A helical minibinder against a LysR family regulator

The starting design is a helical minibinder of 92 residues that lays its second helix along a largely hydrophobic face of a LysR family transcriptional regulator from Enterobacterales. All structures and outcomes described here come from prediction, and none from experiment.

Target sequence: MLANLEVKWLYDVIALEESRSFTLAAKARNISQSSFSRRIQSLEASLGFSIFDRSANPLQLTNRGKIFVGYARNMLDDMDFSDQPY

Starting design: MLTEEEFEKEFKKFKERVDKEFDEVVKEGKITPETAEKFKNRFFEFLKENKKRLRFFLKEVKYAFILFIVMIRMGVNPEEVFDNFMSKLRKL

Here is the predicted structure of the unmutated complex.
Amino acid sequence: MLANLEVKWLYDVIALEESRSFTLAAKARNISQSSFSRRIQSLEASLGFSIFDRSANPLQLTNRGKIFVGYARNMLDDMDFSDQPY
Amino acid sequence: MLTEEEFEKEFKKFKERVDKEFDEVVKEGKITPETAEKFKNRFFEFLKENKKRLRFFLKEVKYAFILFIVMIRMGVNPEEVFDNFMSKLRKL
């Protein structure tokens, strides 16, 4: 459910996309691997599609996952620029 | 922390960006102009009603909005996405 959607989920997805490892991404986000995996699964359930192809080794994005991350990165870059504290 | 003057600038910029993003998803055929207007009116009403508090959570609102727009662009049901977006905002 999107009612549980958190800003941290954007950064969780990006961390996993960059590291291609649930273990490394969870470490980067300072939570257990099991908690990290559950957060990704919750987001994917809310989206109605998978972002990551867990059957791939190393971990890969699905085609829809690549599109999702692309949009997310572009908007984060633009809004972080305009939202920088001074 | 932002001063009142700095916050007003950021708030205006954010509202202009919201207008732009809704125009984009309408142009892409993801939602109708009527649906976009309904969503904007409800979201701007939230922003107006919560303006004093927004100095403390504008970043969270911006990121929730990013997720909302991305999900619409990915083809998730617009009404469901918007309802969950507004529900998250009310919890802030």

On the binder's second helix, Y63, I66 and L67 cover a patch around target L10, while V70, M71 and M74 reach toward target L47, F49, F68 and Y71. The first helix flanks target M75 and M79, and its R17 forms a salt bridge with target D78. The third helix meets the target's N-terminal segment. Mutations are always in the binder, and each trial is compared with the parent sequence, the best design up to that point.

The first trial, Y63H, is predicted to be strongly advantageous. The tyrosine touches target V7, Y11, L76 and D80, with a hydrogen bond to D80. Histidine keeps V7 and Y11, hydrogen bonds to Y11 instead, and trades L76 and D80 for F81. The smaller ring may leave room for the target's C-terminal loop to bring F81 into the interface. H63 enters the parent sequence.

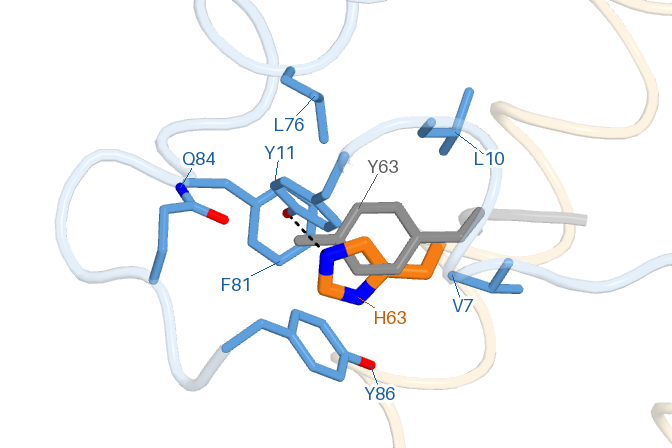
Y63H with target V7, L10, Y11, L76, F81, Q84 and Y86; in the close-ups the old side chain is gray, the new one orange and the target's residues blue. Dashes in these pictures mark polar contacts in a single prediction; a bond that most other predictions lack is treated as absent in the text.

Trial 2 combines E21Y, H63I and M71F, and is predicted to be advantageous. Y21 keeps target M75, adds M79 and hydrogen bonds to D78, replacing an acid that sat near that aspartate. I63 gives up the hydrogen bond to target Y11 but reaches L10. F71 retains the methionine's contacts with target L5, S46 and L47 and adds L2, W9, L43 and F68, apparently filling a hydrophobic pocket more completely. The gain cannot be assigned to any one mutation, and all three are carried forward.

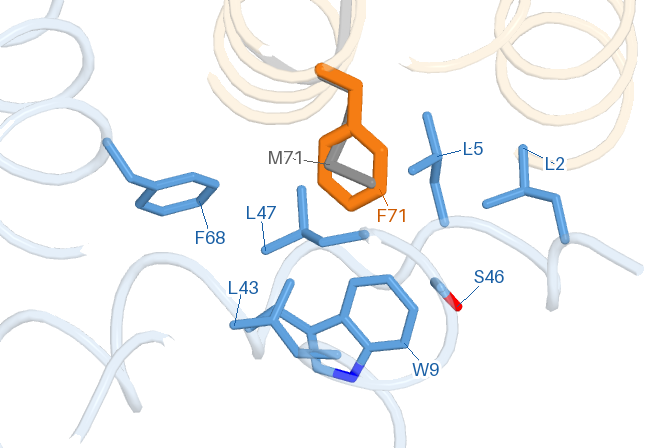
M71F among target L2, L5, W9, L43, S46, L47 and F68.

In trial 3, I69L with V70T is predicted to be tolerated, with no real change. Leucine meets target M75 just as isoleucine does. The more polar threonine keeps target F68 but loses Y71 and A72, a loss that new contacts between binder N84 and target L5 may offset. The parent sequence stands.

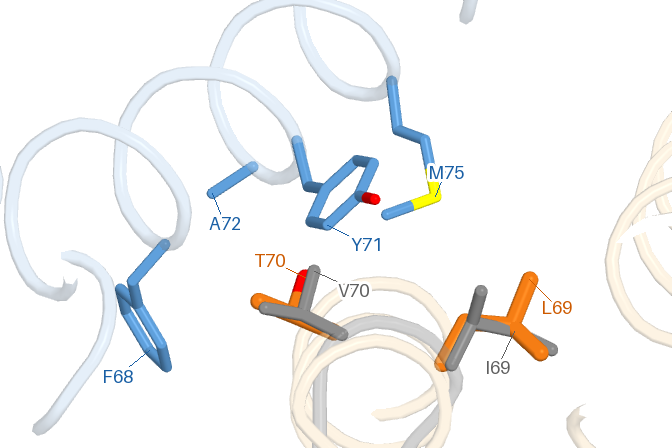
V70T and I69L beside target F68, Y71, A72 and M75.

K59R and A64L, paired in trial 4, are predicted to be advantageous. Arginine stays against target F81 and adds a hydrogen bond to its backbone, as does binder K62 to the backbone of target D80. Where alanine only grazes target V7, leucine rests on both L5 and V7. A better anchored loop and fuller hydrophobic packing could each contribute, and both mutations join the parent sequence.

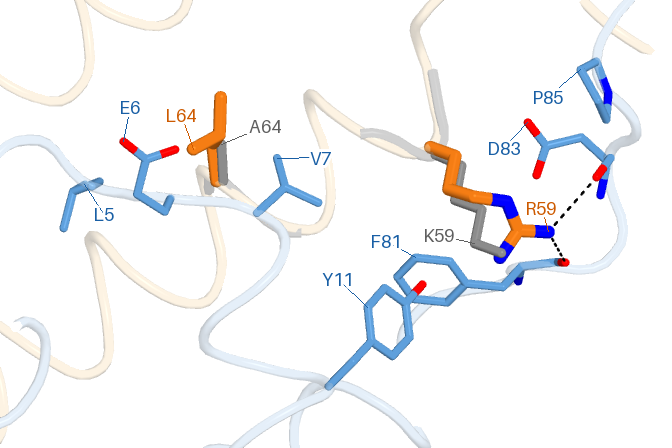
K59R and A64L with target L5, E6, V7, Y11, F81, D83 and P85.

Trial 5 introduces E60Q, M74A and F85H, a set predicted to be damaging. M74 spans target F49, R64, I67, F68 and Y71, whereas alanine keeps only F49 and the backbone hydrogen bond to R64. Q60 slips back from target V7, and H85 moves onto L5. Emptying the space around position 74 is the likeliest cost, though it is not tested alone. The set is dropped.

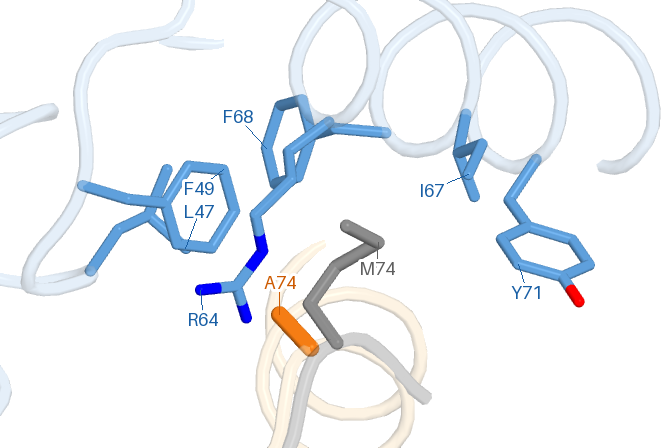
M74A facing target L47, F49, R64, I67, F68 and Y71.

For trial 6, M1A with N84V, the predicted effect is neutral. Shortening the binder's first residue removes its contact with target Y86. N84 hydrogen bonds to target N4 and the backbone of A3 and L5; valine cannot, but lies against L2, N4 and L5. Nonpolar contact may compensate for those bonds. Neither mutation is kept.

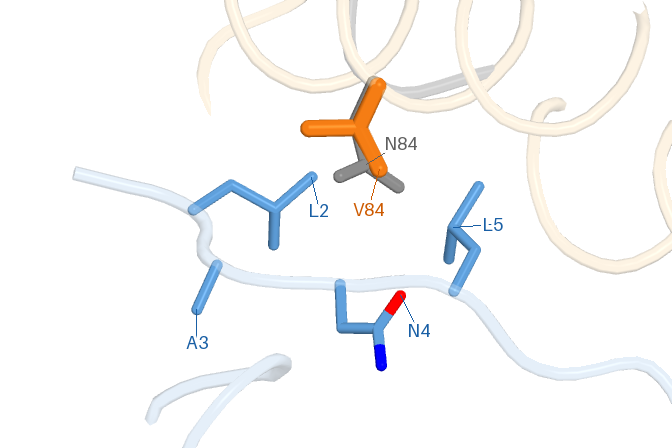
N84V next to target L2, A3, N4 and L5.

M74F, alone in trial 7, is predicted to be tolerated without improving on the parent sequence. The ring meets the same target residues as methionine, although the backbone hydrogen bond to R64 disappears. This site seems to accept either large hydrophobic side chain. M74 stays.

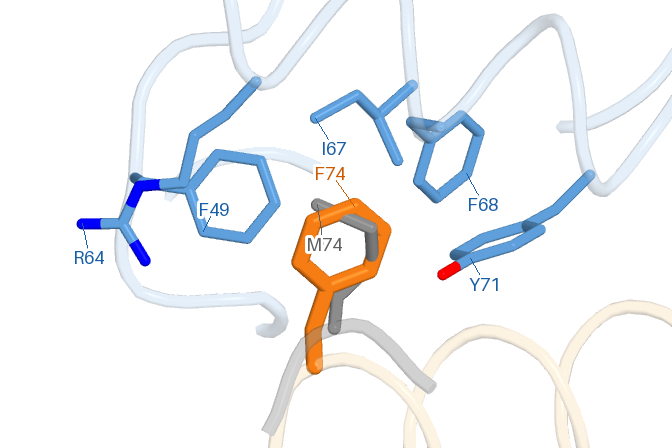
M74F against target F49, R64, I67, F68 and Y71.

Trial 8 pairs F71L with N84W and is predicted to be severely damaging. Leucine loses the phenylalanine's extensive packing and only brushes target L47 and F49. Tryptophan gives up the asparagine's hydrogen bonds and touches target M1 and L2, and the binder sits differently. An underfilled pocket, excess bulk by the target's N-terminal segment, or both could be responsible. Both mutations are discarded.

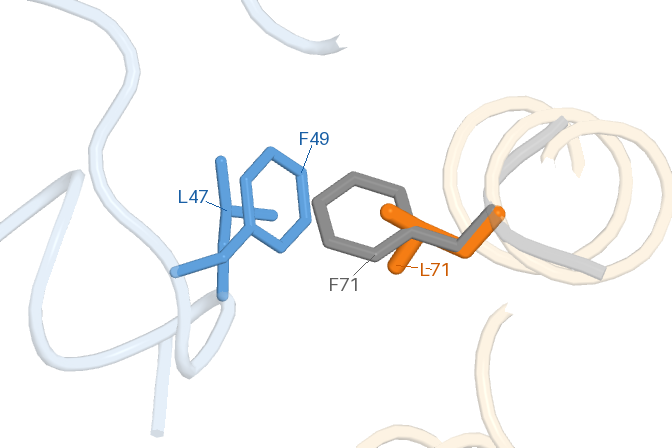
F71L near target L47 and F49, with the old binder superposed on the new pose.

R55W and I63V in trial 9 are predicted to make little difference. Position 55 has no stable contact with the target as either residue. Valine preserves the isoleucine's contacts with target V7, L10, Y11 and F81, so a compact branched side chain appears sufficient. The parent sequence is unchanged.

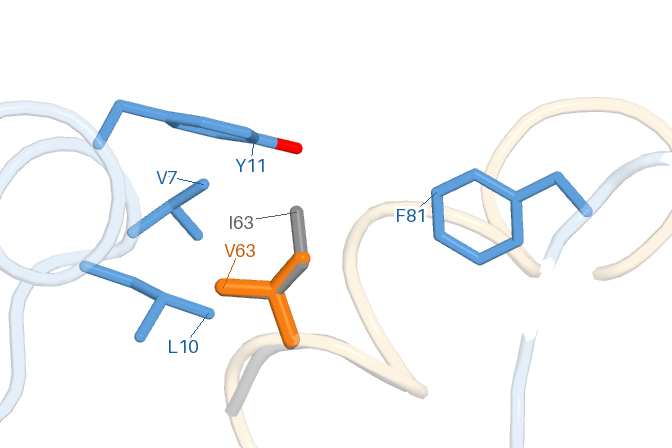
I63V with target V7, L10, Y11 and F81.

Trial 10, R17K, is predicted to be tolerated, bringing no gain. Lysine maintains the salt bridge to target D78 but loses the hydrogen bond to its backbone and the contact with M79. This suggests that the charge matters more than arginine's extra contacts. R17 is retained.

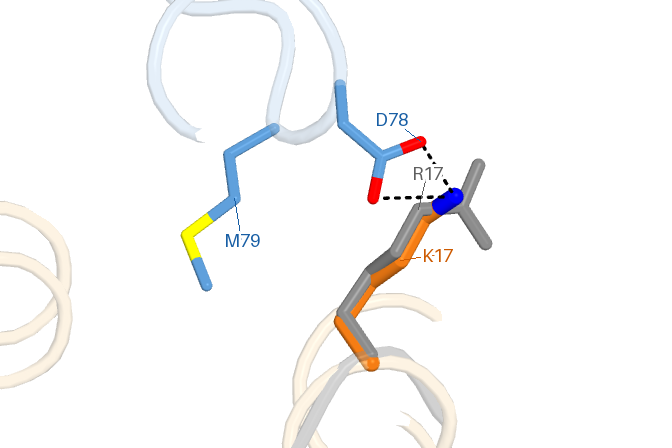
R17K beside target D78 and M79.

With R17S, I66F and I69V, trial 11 is predicted to be highly damaging. Serine is too short and uncharged to make the salt bridge with target D78. F66 still meets target M75, L76, M79 and F81 but loses L10, while V69 keeps M75. Neighboring binder F65 comes away from both methionines, so the ring may be wedging the helix outward. That effect cannot be separated from the lost charge, and none of the three is kept.

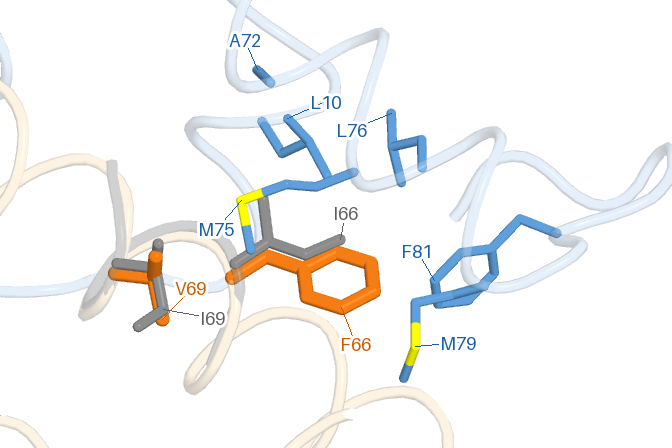
I66F and I69V with target L10, A72, M75, L76, M79 and F81.

Trial 12 makes L2E, F71M and V81A, which together are predicted to be damaging. Binder E2 loses the leucine's contact with target D83, another acid, and A81 remains marginal to the interface. M71 reaches target L2, L5, W9 and L47 but lets go of L43, S46 and F68. This fits a preference for phenylalanine without isolating it. The parent sequence stays.

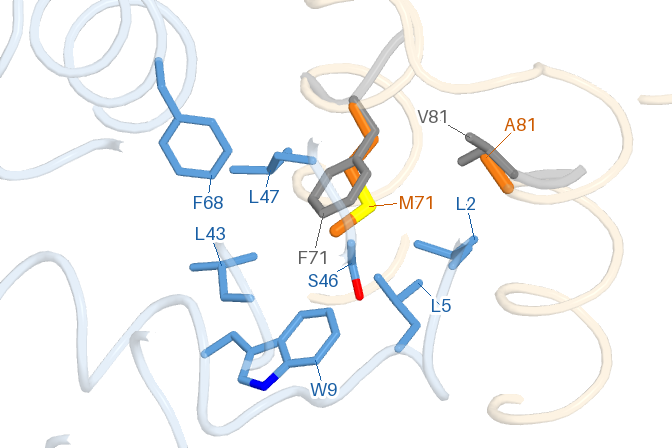
F71M and V81A with target L2, L5, W9, L43, S46, L47 and F68.

The prediction for trial 13, L2F with K62G, is severely damaging. No reliable binding pose emerges, so there are no new contacts to read. In the parent sequence, binder L2 touches target D83, and K62 lies on target F81 and hydrogen bonds to the backbone of D80. Glycine would remove that side chain and could weaken the central helix, though L2F may share the blame. Both are set aside.

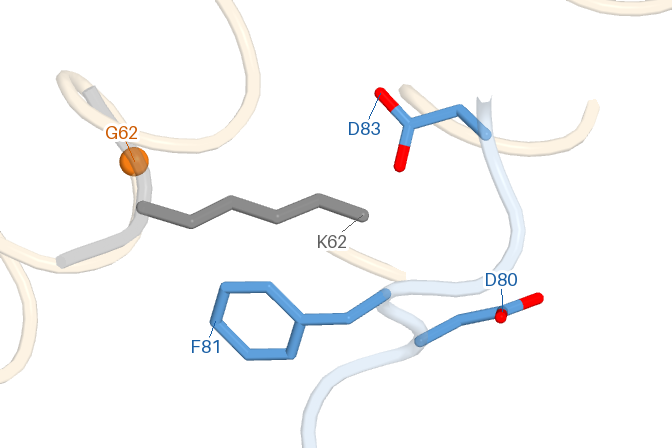
K62G with target D80, F81 and D83, the variant superposed on the earlier design's pose.

L2M in trial 14 is predicted to be tolerated and essentially neutral. Methionine makes no lasting contact with the target, and binder M1 leaves target Y86 too. These peripheral contacts seem to contribute little. Leucine remains.

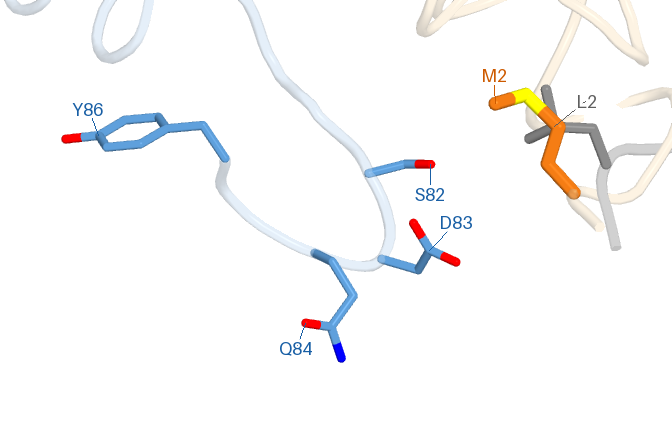
L2M near target S82, D83, Q84 and Y86.

Trial 15 combines R17M and R73K and is predicted to be very damaging. The binder has no dependable pose, so contacts cannot explain the result. Methionine removes the charge that pairs with target D78, while lysine alters a side chain that lies on target Y71. The lost salt bridge is the more obvious suspect, but R73K is not tested alone. Both arginines stay.

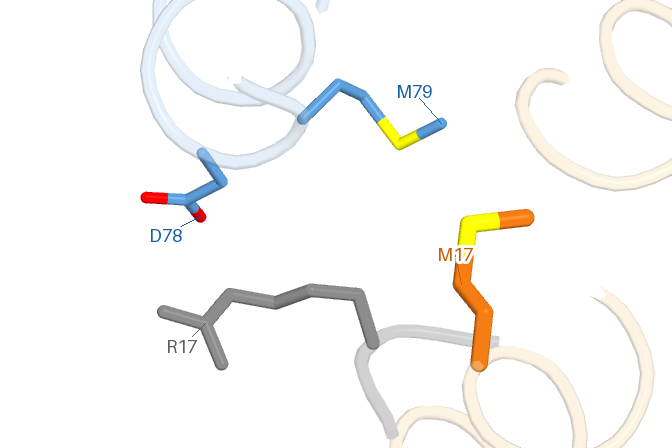
R17M with target D78 and M79.

I66M with N84L, trial 16, is predicted to be damaging. M66 touches the same target residues as isoleucine, and L84 exchanges hydrogen bonds for packing along target L2 through L5. Valine is tolerated at position 84, so the lost bonds alone are an unlikely explanation. Leucine's size or methionine's flexibility may matter, but the contacts do not settle it. The pair is rejected.

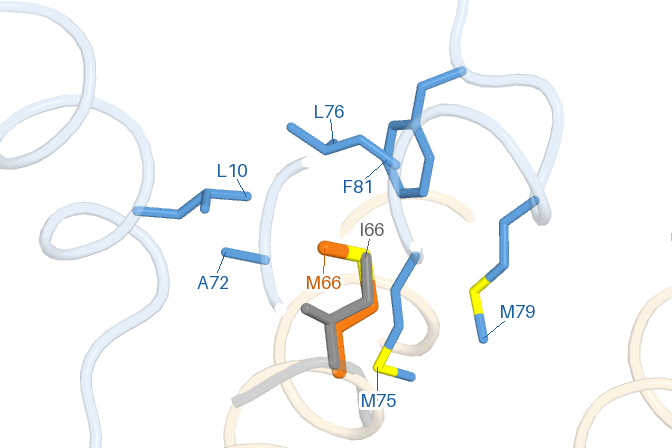
I66M among target L10, A72, M75, L76, M79 and F81.

In trial 17, L64M is predicted to be tolerated, with no net benefit. Methionine keeps target L5 and V7 and adds E6, while binder L67 and K88 lose L5. Either hydrophobic residue seems able to cover this edge, and L64 is retained.

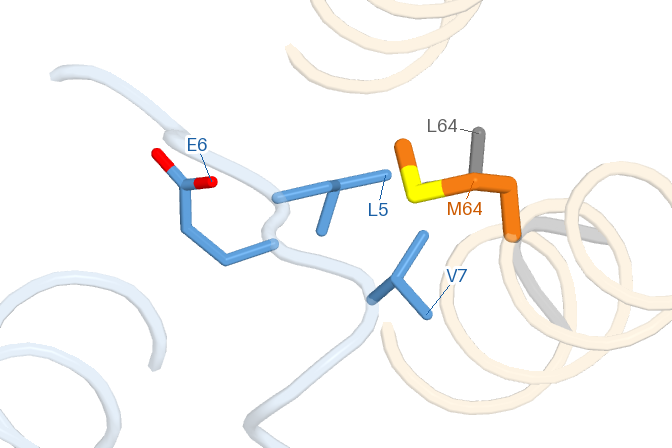
L64M beside target L5, E6 and V7.

The best design overall comes from trial 4 and carries E21Y, K59R, Y63I, A64L and M71F. It is predicted to be far better than the start, with a confidently modelled interface.

Final design: MLTEEEFEKEFKKFKERVDKYFDEVVKEGKITPETAEKFKNRFFEFLKENKKRLRFFLREVKILFILFIVFIRMGVNPEEVFDNFMSKLRKL

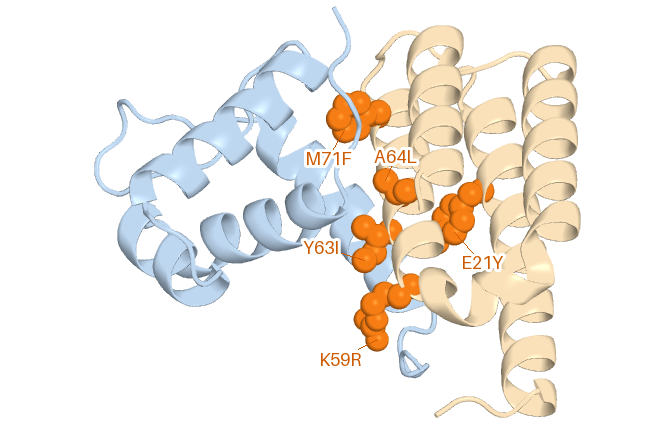
The final complex, with the target pale blue, the binder pale orange and the side chains that differ from the start as orange spheres.

The predictions favor a hydrophobic second helix with side chains sized to their sites. Binder position 63, facing target V7, L10, Y11 and F81, suits something smaller than tyrosine, with isoleucine and valine about equal. Position 64 takes leucine or methionine, and 66 does best as isoleucine against target L10, M75, L76 and M79. Phenylalanine is favored at 71, in the pocket around target W9, L43 and L47, and methionine or phenylalanine at 74, against target F49, F68 and Y71.

Around this core, the favored designs meet target D78 with a positive residue at binder position 17 and tyrosine at 21, and hold the backbone of target D80 and F81 with K62 and R59. The changes to avoid, all inferred from combined mutations, are removing the charge at 17, placing glycine at 62, shrinking 71 or 74, and putting larger side chains at 66 or 84.